Client: A tyrosine stands out on one helix of my target, with alanines around it and an asparagine nearby. The protein is a DprA winged helix domain-containing protein from an unclassified Boseongicola, possibly just one domain of it.

Target: MDALDALEIATAYLRAAAPEFTVKDFSMNTGLNLDLATVTLDALASIGALEAGVGKGWDRSYVIKNRPSQRHGSF

Starting nanobody: QVQLQESGGGLVQPGGSLRLSCAASGTDLILTSMGWYRQAPGKERELVASIFLYGGATYAESVEGRFTISRDNVKNTLYLQMNSLKPEDTAMYYCRDYTRGSWGQGTQVTVSS

Consultant: The structures and outcomes here are all computed, not measured. Numbering runs sequentially along each chain, with no antibody scheme. Mutations are always in the nanobody, and each mutant is compared with the reference, the best design so far.

Client: Evaluate S50Y/F52S/R96T. In CDR2, S50 grazes target A12, and F52 rests on A12, Y13 and N29. In CDR3, R96 forms a salt bridge with target D5.

Consultant: A far worse binder, by prediction, with no reliable pose. Losing both an aromatic ring and a charge pair could explain it, as could crowding from the tyrosine.

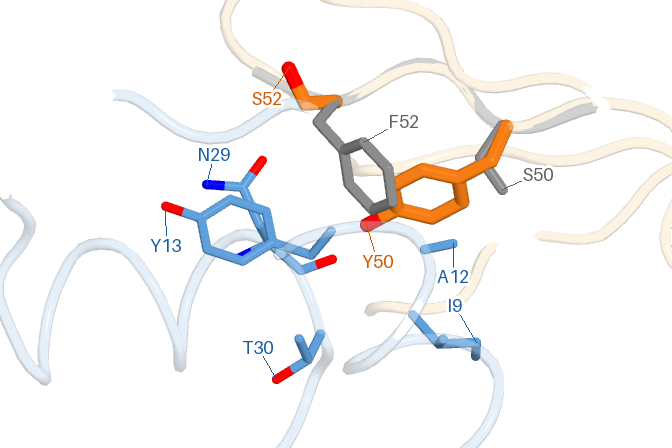
F52S and S50Y overlaid on the reference pose near target A12, Y13 and N29, with old side chains gray, new ones orange and target residues blue. In every panel, a dashed line is a polar contact in that particular model; the discussion ignores those that don't recur across predictions.

Client: Does F52G/L53F/A57V/Y98G weaken or strengthen association? Besides F52's contacts, L53 lies against target M28 and N29, A57 brushes A16, and Y98 covers I9.

Consultant: It is predicted to weaken it greatly, and no pose is convincing. Two rings give way to glycine, probably leaving hydrophobic target surface uncovered.

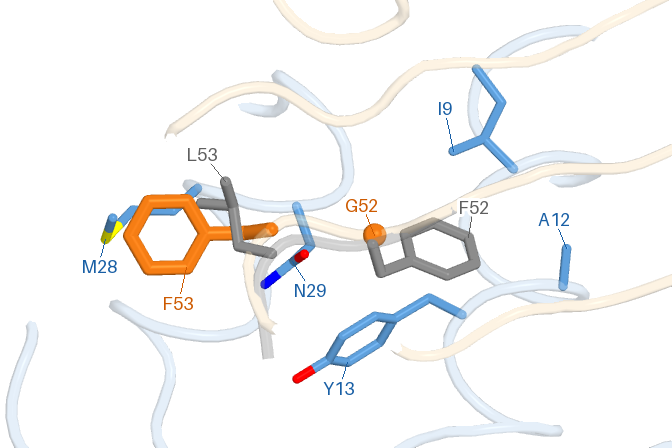
F52G and L53F on the reference pose, by target Y13, M28 and N29.

Client: Which direction does binding move with Y54M/G55N/Y59I/R96K? Y54 and G55 have no stable contacts, Y59 makes a backbone hydrogen bond to target R15, and R96 pairs with D5.

Consultant: Downward, in the model. M54 stays free, N55 skims the target around A16, and I59 keeps the backbone bond. K96 loses the salt bridge, so lysine may lack the reach or geometry of arginine. Binder E64 also loses its hydrogen bond to target Q70.

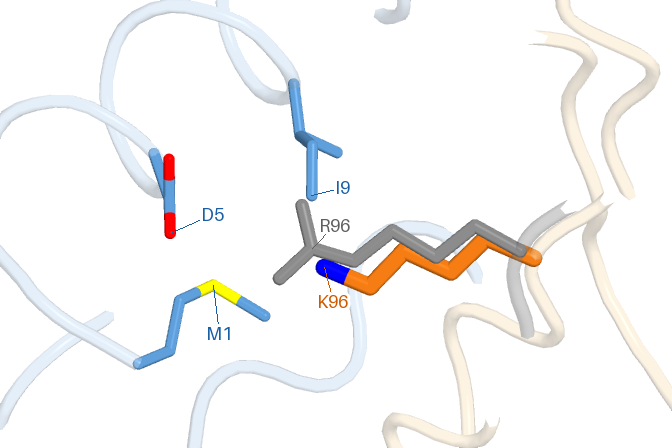
R96K beside target M1, D5 and I9.

Client: Should G55N/R96P go into affinity maturation? Of the two old residues, only R96 engages the target, at D5.

Consultant: No; it seems to undermine predicted binding badly, leaving no dependable pose. Proline cannot pair with D5 and may distort CDR3.

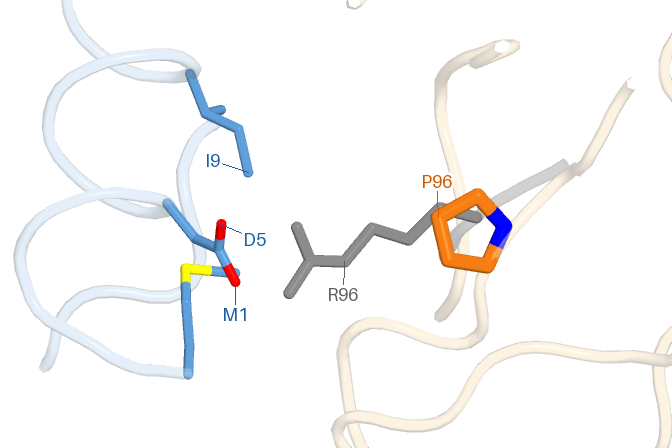
R96P on the reference pose, near target M1, D5 and I9.

Client: Evaluate S33Q/Y54L/R96K. S33, in CDR1, hydrogen-bonds to target N29, Y54 is free, and R96 holds D5.

Consultant: A much worse binder, as computed, without a trustworthy pose. Glutamine may be too long for serine's place, adding to the suspected cost of lysine.

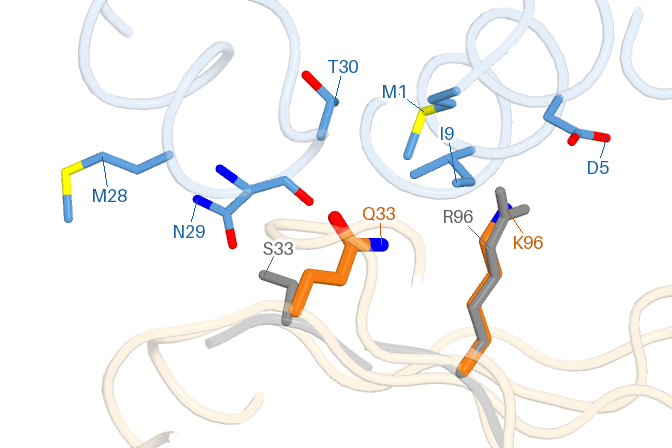
R96K and S33Q on the reference pose, with target D5 and N29.

Client: Does L53Q/G55Q/Y59D/R96K weaken or strengthen association? L53 meets target M28 and N29, G55 is free, Y59 bonds to R15, and R96 to D5.

Consultant: The model has it weakening sharply. Q55 gains contact with target Y13, A16 and A17, plus a hydrogen bond to A18's backbone. But Q53 keeps only its backbone bond to N29, D59 loses R15, and K96 loses D5. Those losses apparently outweigh the gain.

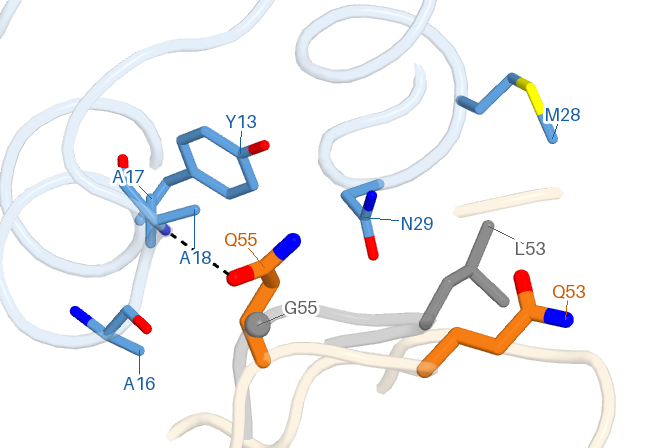
G55Q and L53Q among target Y13, A16, A17, A18, M28 and N29.

Client: Which way does binding move with L53N/A57T/T58V/G101D? L53 sits on target M28 and N29, A57 grazes A16, T58 lies against R15 and A16, and G101 is free.

Consultant: Downward, by prediction. N53 hydrogen-bonds to M28's backbone, T57 is free, V58 meets A12, and D101 bonds to M1's backbone. However, binder S33 shifts from N29 to T30 and F52 leaves A12. Losing leucine's hydrophobic packing may be the cost, though nothing isolates it.

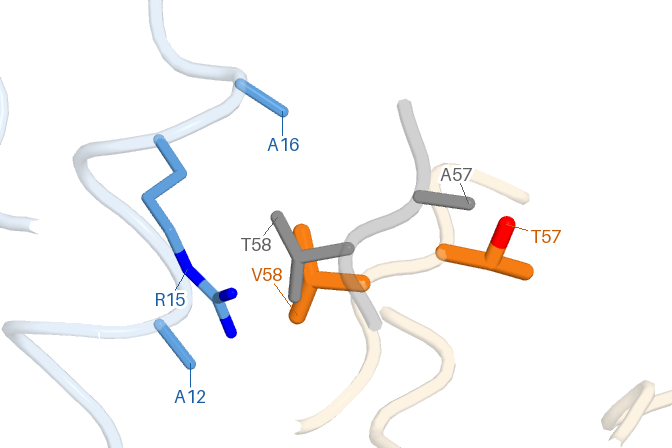
T58V and A57T near target A12, R15 and A16.

Client: Should Y54D/T58V go into maturation? Y54 has no lasting contact, while T58 touches target R15 and A16.

Consultant: Yes; it seems to boost predicted binding, and it becomes the reference. V58 keeps both contacts and adds A12, while D54 makes none that persist. A methyl in place of a hydroxyl plausibly suits this alanine-rich surface, but V58 also appeared in the previous mutant, and either mutation could be responsible.

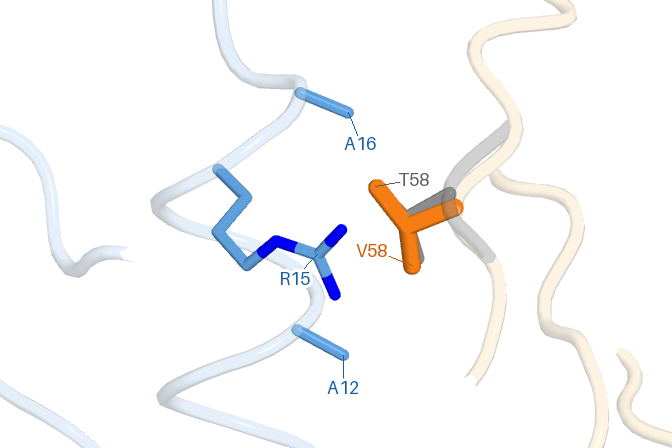
T58V against target A12, R15 and A16.

Client: Evaluate F52I/G56N/Y98F. F52 now spans target A12, Y13, A16 and N29, G56 skims A16, and Y98 covers I9.

Consultant: A far worse binder in the model, which cannot place it confidently. Isoleucine is hydrophobic too, but perhaps cannot fill the space of a flat ring.

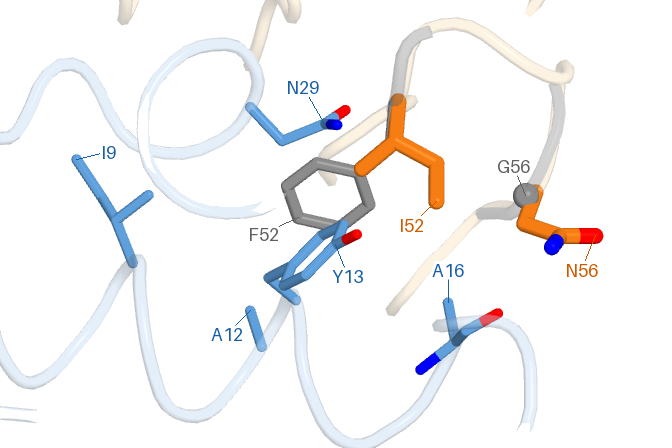
F52I and G56N on the reference pose, near target Y13, A16 and N29.

Client: Does F52P/Y59R/R96Q weaken or strengthen association? F52 has those same partners, Y59 bonds to target R15, and R96 pairs with D5.

Consultant: It should weaken it greatly, the prediction says, and no clear pose emerges. The ring and salt bridge go together again, and R59 might repel R15.

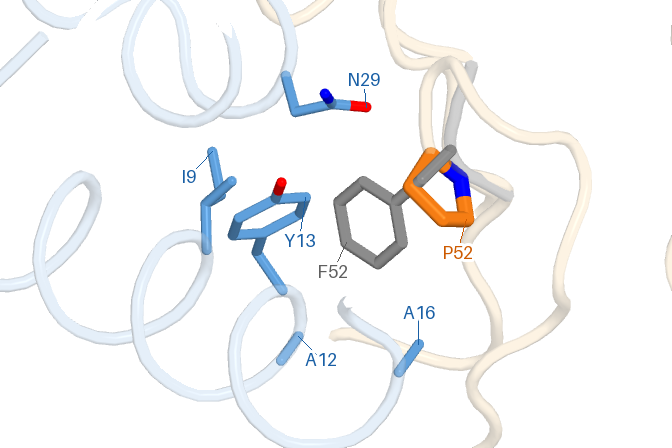
F52P on the reference pose, by target A12, Y13, A16 and N29.

Client: Where does binding go with D54M/Y59D/R96Y/Y98T? D54 is free, while the others contact target R15, D5 and I9, respectively.

Consultant: Steeply downward, as modelled, with the pose uncertain. CDR3 gives up its positive charge and its ring over I9, and either could matter.

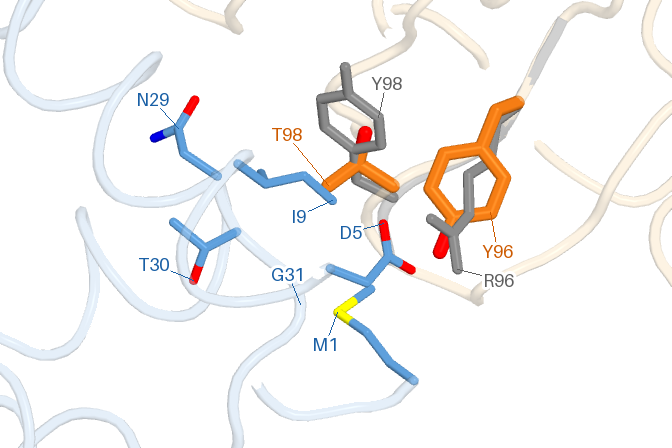
Y98T and R96Y on the reference pose, near target M1, D5 and I9.

Client: Should G56L/Y98F/G101D go into maturation? G56 just reaches target A16, Y98 rests on I9, and G101 is free.

Consultant: Yes; predicted binding improves, so all three join the reference. L56 lies against target Y13 and A16, F98 keeps I9, and D101 hydrogen-bonds to M1's backbone. Framework L47 gains I9 and a backbone bond to E8, while S33 moves from N29 to T30 and F52 leaves A16. Extra hydrophobic coverage probably helps, but the credit is undivided, and F98 and D101 each appeared in a losing mutant.

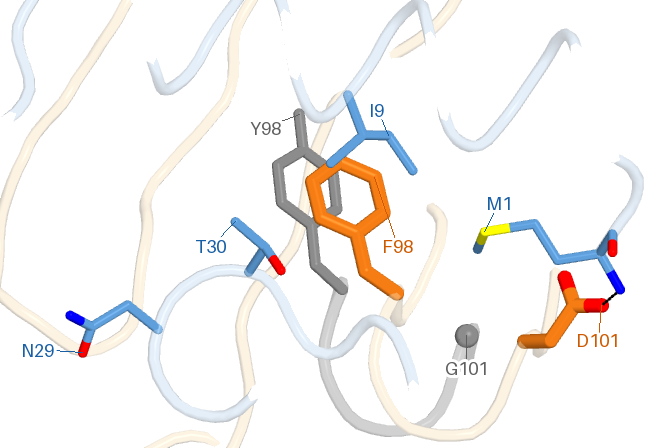
Y98F and G101D with target M1, I9, N29 and T30.

Client: Evaluate D54W/F98Y/T99N. In this reference D54 hydrogen-bonds to target Y13 and touches N29, F98 covers I9, and T99 brushes G31.

Consultant: A worse binder, by prediction. W54 loses the hydrogen bond and only skims N29. Y98 touches M1 and I9, and N99 settles against G31, but binder L47 loses I9. Aspartate's ability to accept a bond from Y13 may be what is missed.

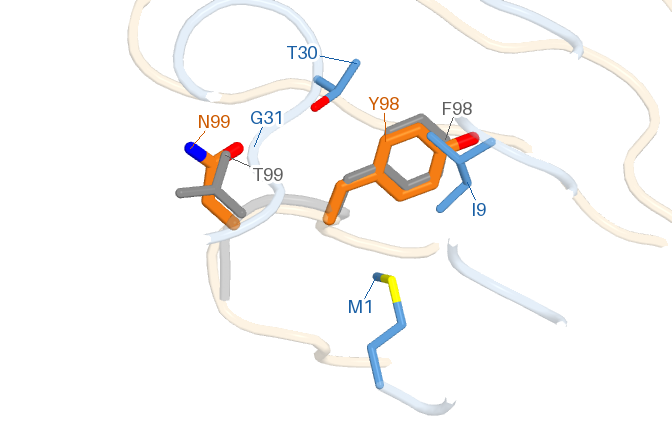
F98Y and T99N near target M1, I9, T30 and G31.

Client: Does S50H/L53Q/D54Y/T99N weaken or strengthen association? S50 and T99 graze target A12 and G31, L53 holds M28 and N29, and D54 bonds to Y13.

Consultant: It weakens it markedly in the prediction, with no firm pose. Changing L53 and D54 together likely disrupts CDR2's fit around Y13 and N29.

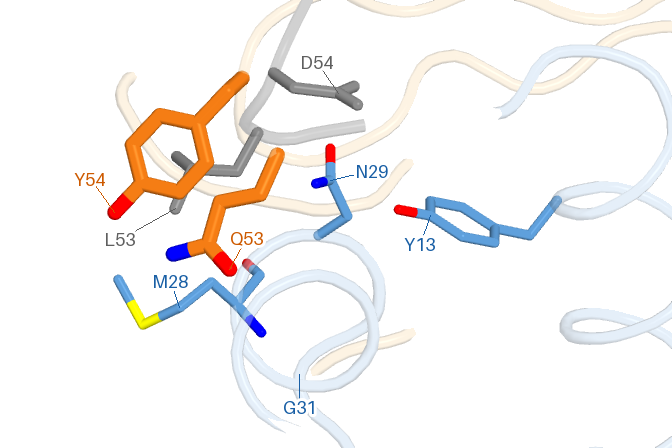
L53Q and D54Y by target Y13, M28 and N29.

Client: Which direction does binding move with L56M/R96Y/D101L? L56 lies on target Y13 and A16, R96 meets M1 and D5, and D101 bonds to M1.

Consultant: Far downward, as computed, and the pose is unreliable. Methionine is a mild substitution, so I suspect the loss of two polar anchors near the target's N-terminus.

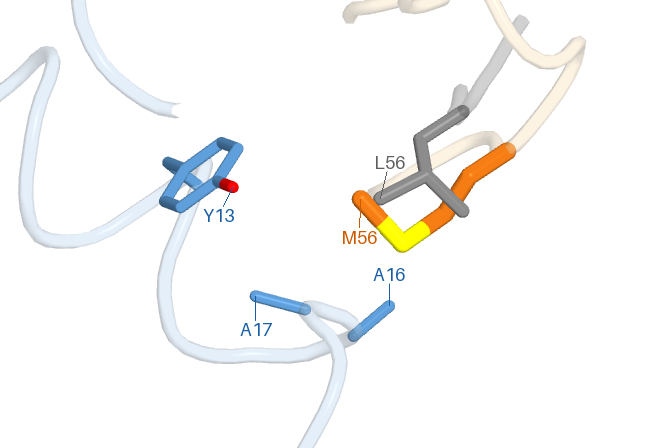
L56M beside target Y13, A16 and A17.

Client: Should L53P/Y59F/F98I/T99S go into maturation? The old residues meet target M28 and N29, R15, I9 and, lightly, G31, in that order.

Consultant: No; predicted binding falls sharply, with no credible pose. Proline lacks an amide hydrogen and could upset the backbone bond between L53 and N29, while isoleucine may cover I9 poorly.

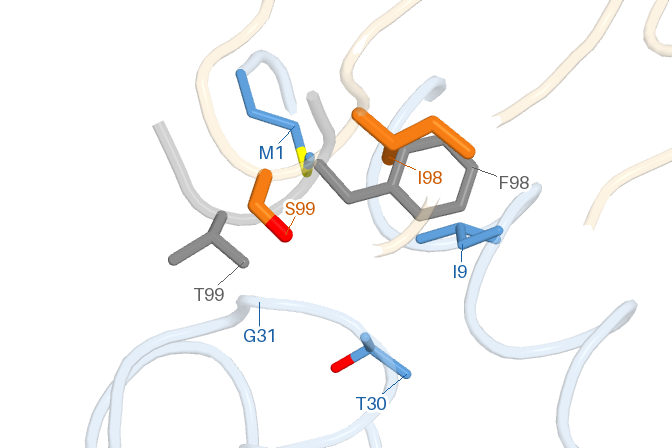
F98I and T99S near target M1, I9, T30 and G31.

Client: Evaluate D28G/I30N/L31V/A57K. The first three are in CDR1, the last is in CDR2, and none steadily touches the target.

Consultant: A better binder, by prediction, and the new reference. The replacements make no steady contact either, so contacts do not explain the gain. An effect on loop shape or overall charge is only a guess.

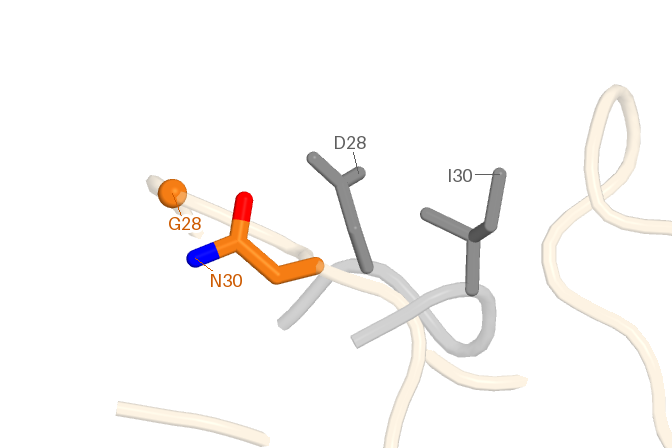
D28G and I30N, with the old binder overlaid on the new pose and no target residue close enough to draw.

Client: Does F52K/L53M/L56I/T99Y weaken or strengthen association? F52 now touches target I9, A12, Y13, N29 and T30, and L53 holds M28 and N29. L56 covers Y13, A16 and A17, and T99 skims G31.

Consultant: The computed association is much weaker, and no pose is secure. Lysine would put a charge into a largely hydrophobic site, probably at a high cost.

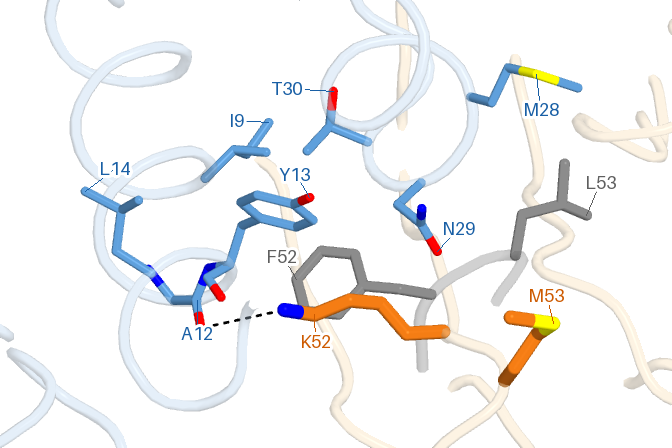
F52K and L53M among target I9, A12, Y13, M28, N29 and T30.

Client: Which way does binding move with D54Y/F98I? D54 bonds to target Y13 and touches N29, and F98 rests on I9.

Consultant: Well downward in the model, with no confident placement. Earlier references tolerated Y54, so either it no longer fits or, perhaps more likely, I9 needs an aromatic partner.

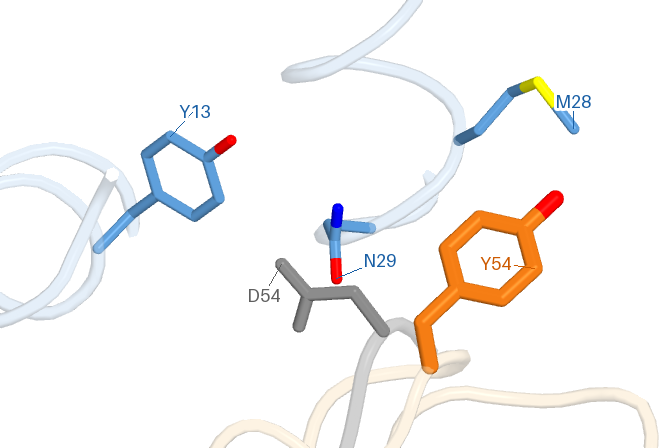
D54Y near target Y13, M28 and N29.

Client: Which design comes out best?

Consultant: The one carrying D28G/I30N/L31V/Y54D/G56L/A57K/T58V/Y98F/G101D. It is predicted to bind far better than the start, with a confidently modelled interface.

Final nanobody: QVQLQESGGGLVQPGGSLRLSCAASGTGLNVTSMGWYRQAPGKERELVASIFLDGLKVYAESVEGRFTISRDNVKNTLYLQMNSLKPEDTAMYYCRDFTRDSWGQGTQVTVSS

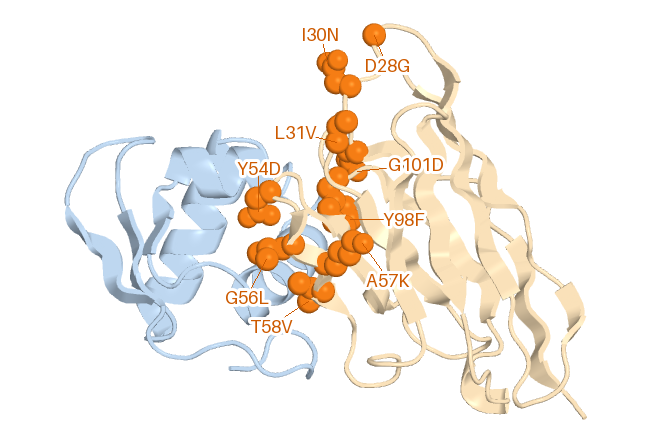
The whole final complex, with the target pale blue, the binder pale orange and side chains that differ from the start as orange spheres.

Client: What does this target want from a binder?

Consultant: The predictions favor a hydrophobic center built on CDR2. That means F52 among target I9, A12, Y13, N29 and T30, L53 against M28 and N29, and L56 and V58 along the helix bearing A12, Y13 and A16. An aromatic ring at binder position 98 covers I9, helped by framework L47.

Around that center, they favor R96 paired with target D5, which framework R45 also reaches in the final design. D54 bonds to Y13, D101 to M1's backbone and the small S33 to N29's backbone, while L53 and Y59 make backbone bonds to N29 and R15.

They argue against replacing F52, L53 or R96, even with similar residues, and against losing the ring at 98. Every mutant that does so fares worse, although each carries other mutations too, so these preferences remain inferences.